User: The target is the flagellar assembly factor FliW from Nautilia.

Target sequence: MKFKVKKPIPGFENVEEVELSKVDDTIAVLKDGEGRVLFSLINPFALREYSFDVPSDVKALLNINENSKIEVYNNIVMKEPVTESIVNFKAPFLFNLDNQTCAQVILENETFEKMGEFLN

Starting nanobody, numbered sequentially along the chain: DVQLVESGGGLVQPGGSLRLSCAASGDISNILTTGWYRQAPGKQRELVATINMLGYTDYADSVKGRFTISRDNAKNTVYLQMNSLRPEDTAVYYCNAAKLRDPRHLYEYWGQGTLVTVSS

The two are predicted to dock like this:
């Protein structure tokens, strides 16, 4: 599914449209308009309790209301072994499925965590 | 750069069991998911089961409770245990892997398939 980027993504500020390509219910990739993978993504709610208030500027940019269908994915930096991979809980991507818009938010009280903390 | 070799297919009676194996070789780093697809004559290829790098599994509704996917990391092998087989399970079963090569590109790799026939 394709989404319009409503807030410049750091390091990819010229990318205005992305494709969210789900590999399964937990893993996805974010591609640019040429099919290049910008990020490996993970569903953070599959890993631990995770909640945040959406900043008001992002709510406006994505037209978020109480009835919006929002999906959240976070960057994972793949490493070997997989237990050393790093999950970025500080900067989730929000995808509004109703209008096909997205943005990345920055959370002041979140951090990076190793994947090994979540593997059974 | 990844080679997938399926084995374990054959002829089995309804209610019987088979265990399929998918051995991976070559550069197996950064495989995000491995899974099984099947294609019956005249039908589209359909997803059967996946296991991701986190060990989370997912199943098609038609096989839930009957099939189990598992992984042996020491042997780089993914298994599909198929129990309570039905004639509708007759298909060529393909192993698939989604791998992130050069962190900007996602590739899919396919085995050549193994035939499962469920017939009395």
């Amino acid at each position: 599914m394709k989404f319009k980027v409503k807030k410049p993504i750091p390091g990819f500020e010229n990318v205005e449209e992305v494709e969210l390509s789900k590999v399964d219910d937990t893993i996805a990739v974010l591609k640019d308009g040429e099919g290049r993978v910008l990020f490996s993504l993970i569903n953070p709610f599959a890993l631990r309790e995770y909640s945040f208030d959406v900043p008001s500027d992002v709510k406006a940019l994505l037209n978020i209301n109480e009835n919006s269908k929002i999906e959240v994915y976070n960057n994972i930096v793949m490493k070997e072994p997989v237990t050393e991979s790093i999950v970025n809980f500080k900067a989730p991507f929000l995808f509004n499925l109703d209008n096909q818009t997205c943005a990345q938010v920055i959370l002041e009280n979140e951090t990076f965590e190793k994947m090994g903390e979540f593997l059974n | 750069d990844v080679q997938l070799v399926e084995s374990g297919g054959g002829l089995v009676q309804p209610g019987g069991s088979l265990r399929l194996s998918c051995a991976a070789s070559g550069d197996i780093s950064n495989i995000l998911t491995t899974g099984w697809y099947r294609q019956a004559p005249g039908k589209q290829r359909e997803l059967v089961a996946t296991i991701n790098m986190l060990g989370y599994t997912d199943y098609a509704d038609s096989v839930k409770g009957r099939f189990t996917i598992s992984r042996d990391n020491a042997k780089n092998t993914v298994y599909l245990q198929m129990n309570s087989l039905r004639p509708e399970d007759t298909a060529v079963y393909y192993c698939n892997a989604a791998k992130l090569r050069d962190p900007r590109h996602l590739y899919e790799y396919w085995g050549q398939g193994t035939l499962v026939t469920v017939s009395s």

Advisor: Every structure and binding outcome here is a computed prediction, not a measurement.

User: The first round is D58E in the binder's CDR2. The starting design has no reliable pose, so D58 has no assignable contacts. Is the variant predicted to hold on any differently?

Advisor: Not really. The longer acidic side chain leaves the pose uncertain, and the starting design remains the baseline.

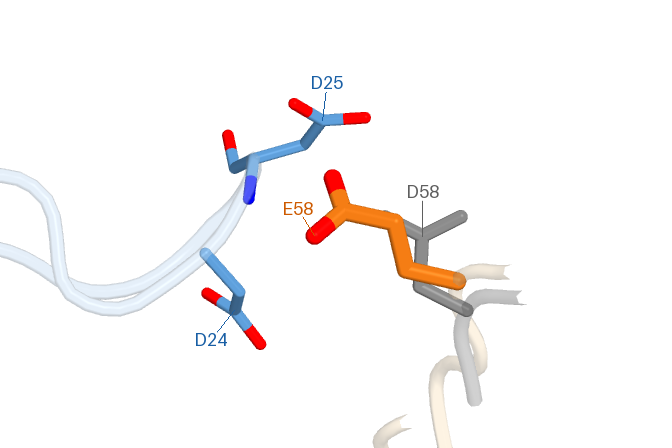
D58E near target D24 and D25, with the old side chain gray, the new one orange and target residues blue. In every panel, a dashed line is a polar contact in that particular model; the discussion ignores those that don't recur across predictions.

User: Does H105Y, in CDR3, lose or gain predicted affinity? H105 has no defined contacts either.

Advisor: It gains, and becomes the baseline. A pose emerges with Y105 against target G35 and R36. The larger ring may offer a better surface for the exposed glycine backbone and the arginine side chain.

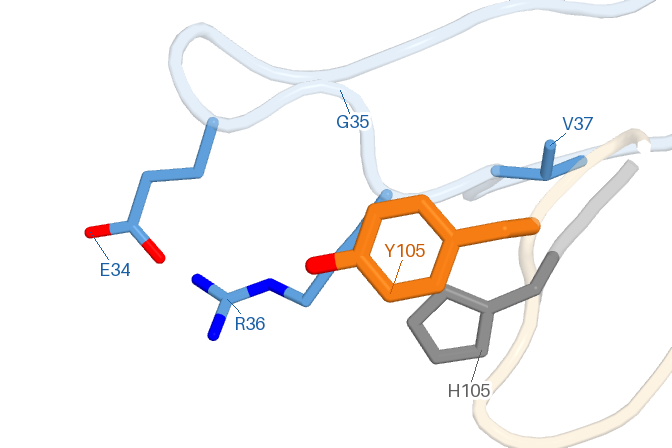
H105Y with target E34, G35, R36 and V37.

User: Binder N30, in CDR1, only grazes target M78 and E80. Does N30F make a better binder?

Advisor: Yes, by prediction, and it is kept. F30 lies against target M78, K79 and E80, and its backbone hydrogen-bonds to E80. The ring probably covers the nonpolar parts of this loop better than asparagine can. Elsewhere, binder T33 now meets target D24, and binder Y56 meets target A46.

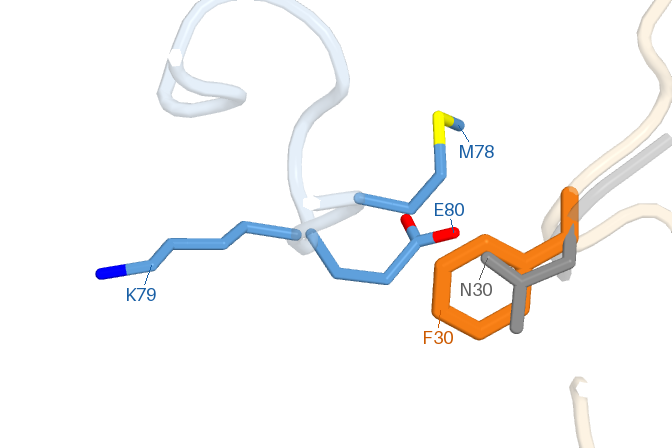
N30F with target M78, K79 and E80.

User: Next door, binder S29 brushes target E80. How does S29H change affinity?

Advisor: It probably leaves it unchanged. H29 rests against E80, but the fuller contact brings no clear benefit, so serine stays.

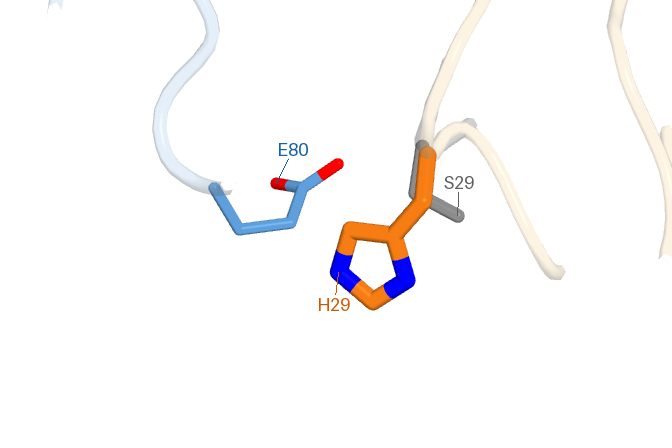
S29H with target E80.

User: If we swap in S29D at that same light contact with E80, does the hold change?

Advisor: Yes, the modelled hold weakens. D29 puts a negative charge beside target E80, and repulsion would explain why histidine is tolerated while aspartate is not. The baseline keeps S29.

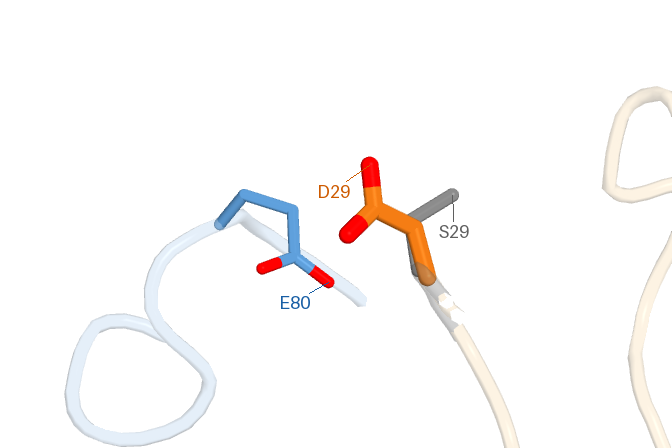
S29D with target E80.

User: In the current baseline, binder D58 sits near the like-charged target D25. Does D58E lose or gain affinity now?

Advisor: It gains predicted affinity and is carried forward. E58 packs against target D24 and D25 and hydrogen-bonds to the D25 backbone. The extra reach may outweigh having both acids nearby. Binder R104 also comes close to target R36, while binder L54 loses target L119. This mutation made no difference earlier, so its benefit seems to require an established pose.

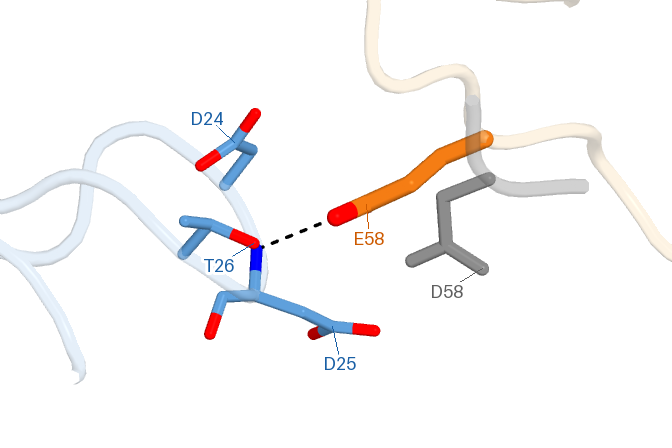
D58E with target D24, D25 and T26.

User: Do F30Y, T33Y, G55L and L100F together make a better binder? F30 lies along target M78 to E80, T33 contacts V23 and D24, G55 skims N120, and L100 rests on V37.

Advisor: No, the prediction is far worse, with no dependable pose. All four side chains grow, so crowding is plausible, but none can be blamed individually. The set is dropped.

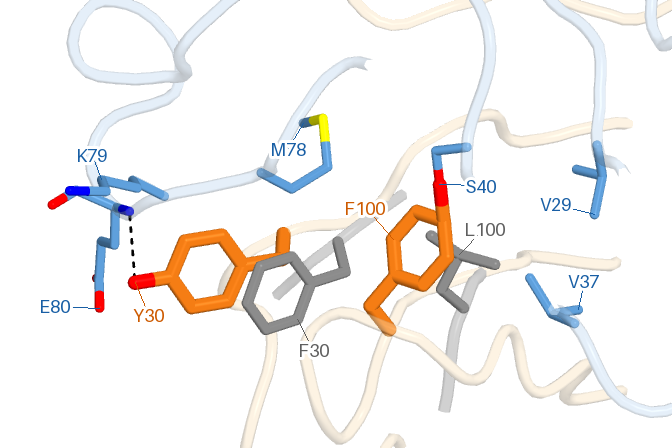
F30Y and L100F with target V29, V37, S40, M78, K79 and E80.

User: Binder Y107, in CDR3, has no lasting contact with the target. How does Y107V change affinity?

Advisor: Probably very little. V107 is also out of steady contact, which suggests this position contributes little directly. Binder Y105 loses target G35 without evident cost. The baseline keeps Y107.

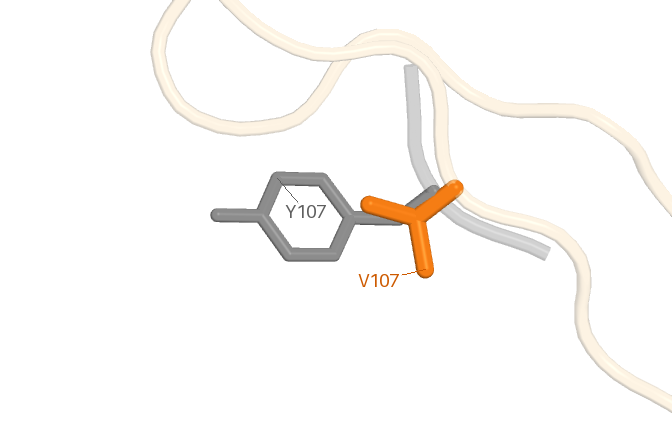
Y107V, with no target residue close enough to draw.

User: Take S29D, L54D, Y56H and R104Y together. S29 grazes target E80. L54 packs against I42, M115 and F118, with a backbone hydrogen bond to N120. Y56 contacts T26, A46, L47 and N120 and hydrogen-bonds to the A46 and F118 backbones. R104, near R36, bonds backbone to backbone with V37. Does the hold change?

Advisor: Yes, the predicted hold is much weaker, and the pose becomes unreliable. Aspartate is a poor chemical match for the hydrophobic patch around binder position 54, and S29D was already unfavorable alone. Their shares of the loss cannot be separated from the others, and nothing is kept.

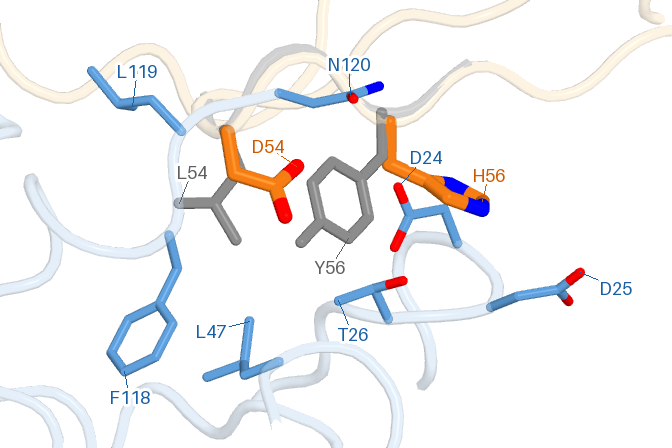
L54D and Y56H laid onto the earlier design's pose, with target D24, D25, T26, L47, F118, L119 and N120.

User: Does the combination I28V, T33A, P103L and E108D lose or gain affinity? T33 contacts target V23 and D24, while the other three have no steady contacts.

Advisor: It gains computed affinity, and all four enter the baseline. A33 only brushes target V23, L103 lightly touches V37 and M78, and V28 and D108 still make no steady contact. Binder L106 now packs against target V29. CDR3 may be settling more favorably, but no single mutation can take the credit.

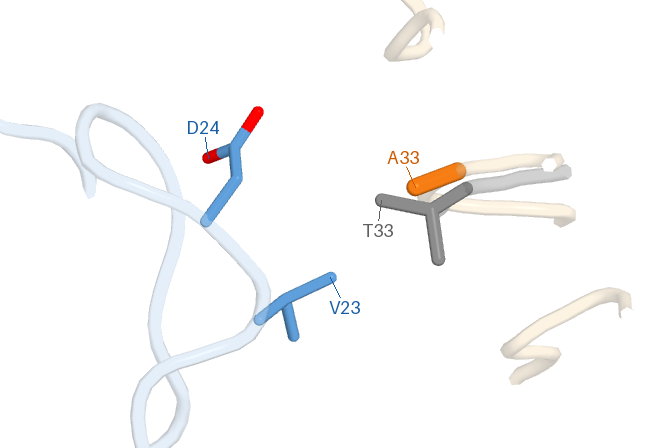
T33A with target V23 and D24.

User: The backbone of binder G55, in CDR2, now hydrogen-bonds to target N120. Does G55Q make a better binder?

Advisor: No, it is predicted to be no different. Q55 keeps that bond, which needs no particular side chain, while binder L54 loses target I42. Glycine stays.

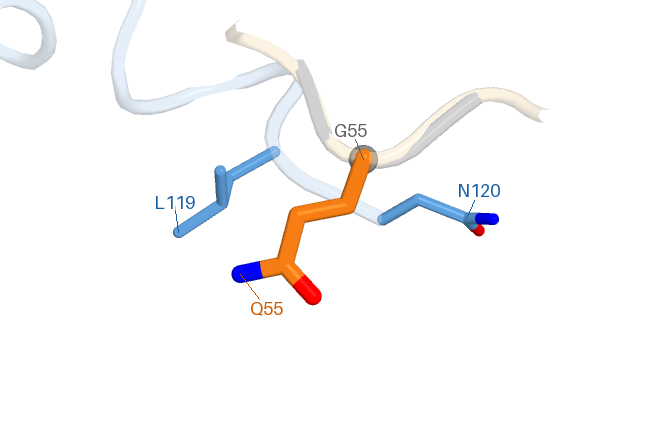
G55Q with target L119 and N120.

User: Binder R104 lies near the similarly positive target R36 and shares a backbone hydrogen bond with V37. How does R104G change affinity?

Advisor: It probably lowers it, so R104 stays. G104 keeps the bond and removes the charge pairing, so the contacts don't explain the loss. One possibility is that glycine makes CDR3 too flexible.

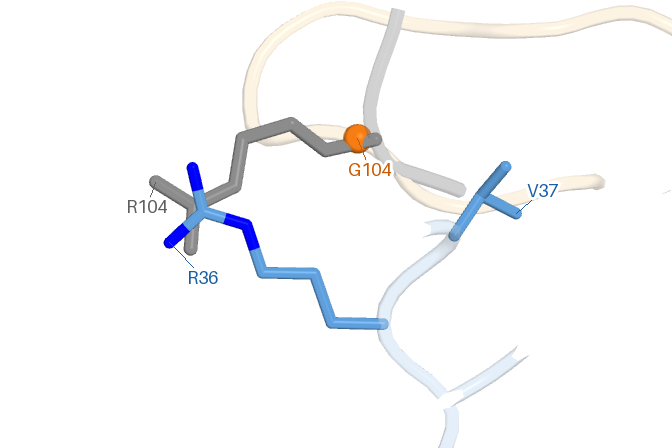
R104G with target R36 and V37.

User: Back at G55 and its backbone bond to target N120, does swapping in G55D alter the hold?

Advisor: Not really; the modelled hold is about the same, and the baseline stands. As with glutamine, the bond survives and binder L54 loses target I42. The backbone seems to matter more here than the side chain.

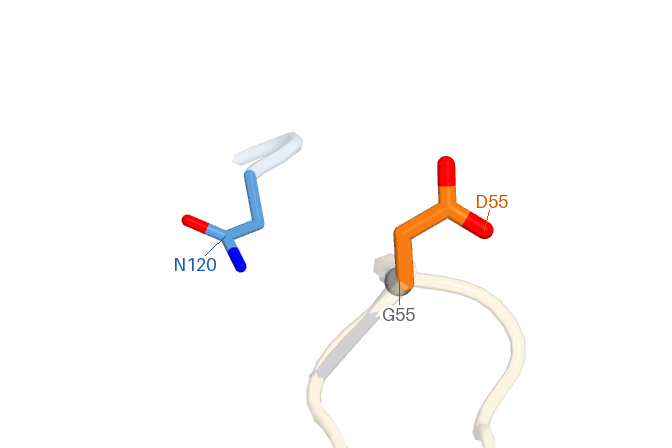
G55D with target N120.

User: What about L54R, E58A, L100K and R104Q together? L54 sits on target I42, M115 and F118 and bonds to N120. E58 lies against D24 and D25, bonding to the latter's backbone. L100 touches V37, and R104 bonds to V37 near R36. Is affinity lost or gained?

Advisor: A great deal of predicted affinity is lost, along with any trustworthy pose, so the set is discarded. Two leucines on hydrophobic surfaces become charged, and alanine cannot make the side-chain bond of E58. Any of these could contribute.

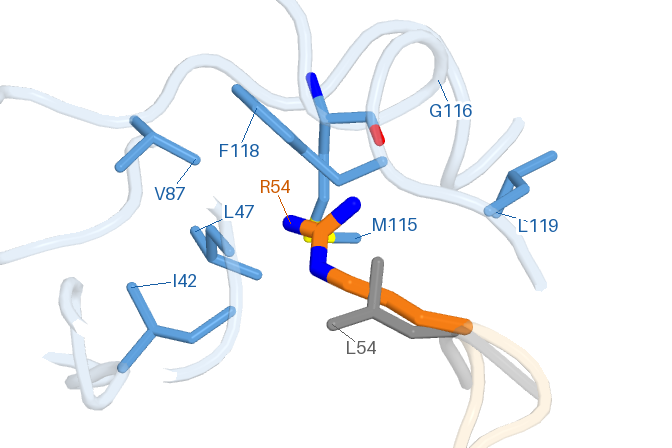
L54R laid onto the earlier design's pose, with target I42, L47, V87, M115, G116, F118 and L119.

User: Binder Y56, in CDR2, contacts target T26, A46, L47 and N120 and hydrogen-bonds to the F118 backbone. Does Y56G make a better binder?

Advisor: No, a worse one in the prediction. G56 barely reaches N120, and losing both the ring's packing and the hydrogen bond is the likely cause. A new contact between binder S29 and target E80 does not compensate, and Y56 stays.

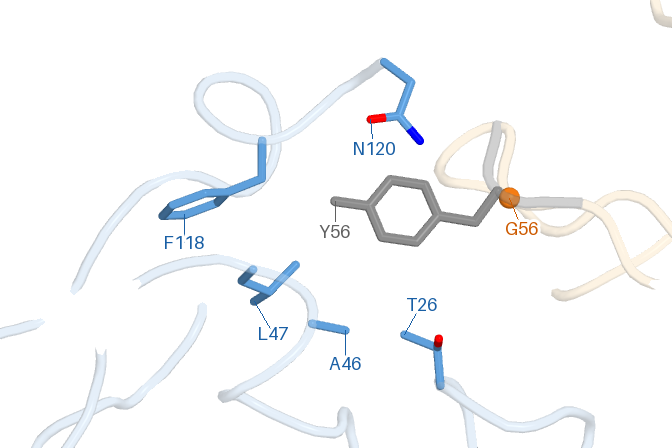
Y56G with target T26, A46, L47, F118 and N120.

User: How does Y56W change affinity, starting from that same tyrosine and its bond to F118?

Advisor: It probably lowers it, so tyrosine is retained. W56 still packs against target T26, A46, L47 and N120, but the F118 bond is gone and binder L54 loses target I42. Together with the glycine result, this suggests the site favors a ring of tyrosine's size with a hydroxyl at its tip.

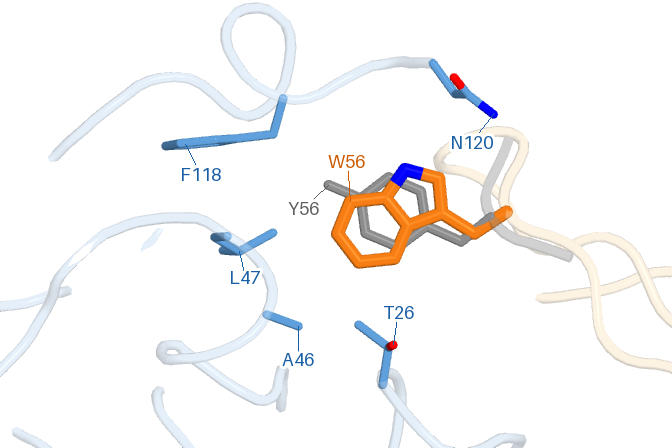
Y56W with target T26, A46, L47, F118 and N120.

User: Binder L106, in CDR3, rests on target V29. If we swap in L106K, does it hold on differently?

Advisor: Yes, it is expected to hold less well. K106 still touches V29, but a flexible, charged side chain is probably a poorer partner for valine than leucine is. The baseline keeps L106.

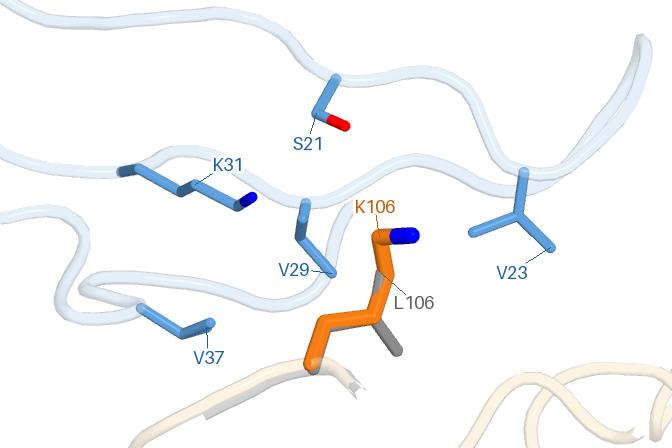
L106K with target S21, V23, V29, K31 and V37.

User: Consider N52R, E58K, L100Y and L103M together. N52 hydrogen-bonds to target D24 and packs against D24 and I27. E58 contacts D24 and D25 and bonds to the D25 backbone. L100 rests on V37, and L103 grazes V37 and M78. Does affinity fall or rise?

Advisor: Predicted affinity falls sharply, no clear pose remains, and the baseline is unchanged. Positive charges facing D24 and D25 might look attractive, but they could disrupt the hydrogen bonds made by N52 and E58. The two CDR3 mutations could also be responsible.

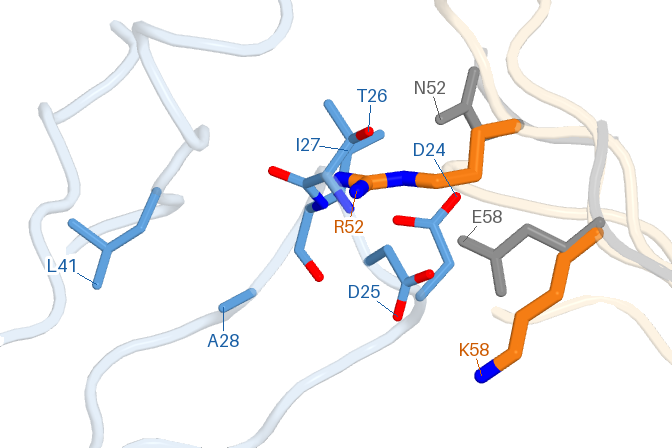
N52R and E58K laid onto the earlier design's pose, with target D24, D25, T26, I27, A28 and L41.

User: Which design is best overall, and what does this target want from a binder?

Advisor: The best carries I28V, N30F, T33A, D58E, P103L, H105Y and E108D. It is predicted to bind far better than the start, with a confidently modelled interface.

Its sequence is: DVQLVESGGGLVQPGGSLRLSCAASGDVSFILATGWYRQAPGKQRELVATINMLGYTEYADSVKGRFTISRDNAKNTVYLQMNSLRPEDTAVYYCNAAKLRDLRYLYDYWGQGTLVTVSS

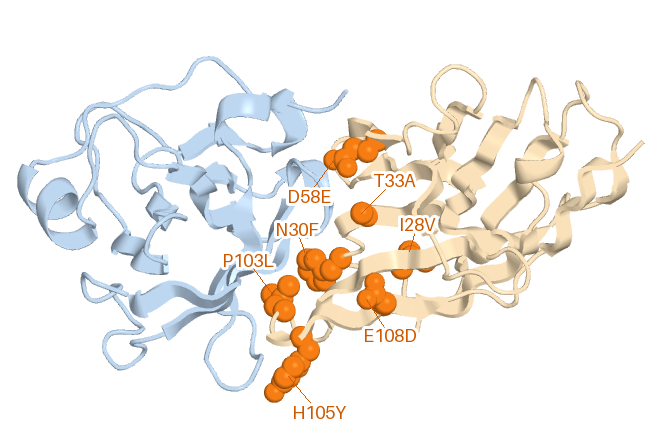
The whole final complex, with the target pale blue, the binder pale orange and side chains that differ from the start as orange spheres.

The predictions favor a hydrophobic center with well-placed hydrogen bonds around it. In CDR2, binder M53 covers target I27, M78, V82 and M115, while L54 covers I42, M115 and F118. Tyrosine is preferred at binder position 56, packing by target A46 and L47 and bonding to the F118 backbone. Binder N52 and E58 supply hydrogen bonds to target D24 and D25, and the backbone at binder positions 54 and 55 secures target N120.

In CDR1, the predictions favor phenylalanine at position 30 against the target's M78 to E80 loop, with binder L32 on target V23 and I27. In CDR3, they favor tyrosine at 105 against target R36 and leucine at 106 against V29, with binder L100 and the R104 backbone engaging V37. Binder L32, N52, M53, L54 and L100 were never changed alone, so their roles are inferred mainly from contacts.

Binder positions 55 and 107 tolerate the substitutions tried singly. The predictions disfavor aspartate at 29, glycine at 104, lysine at 106, and glycine or tryptophan at 56. They also warn against changing several well-packed residues at once to bulkier or charged ones, which repeatedly cost the pose.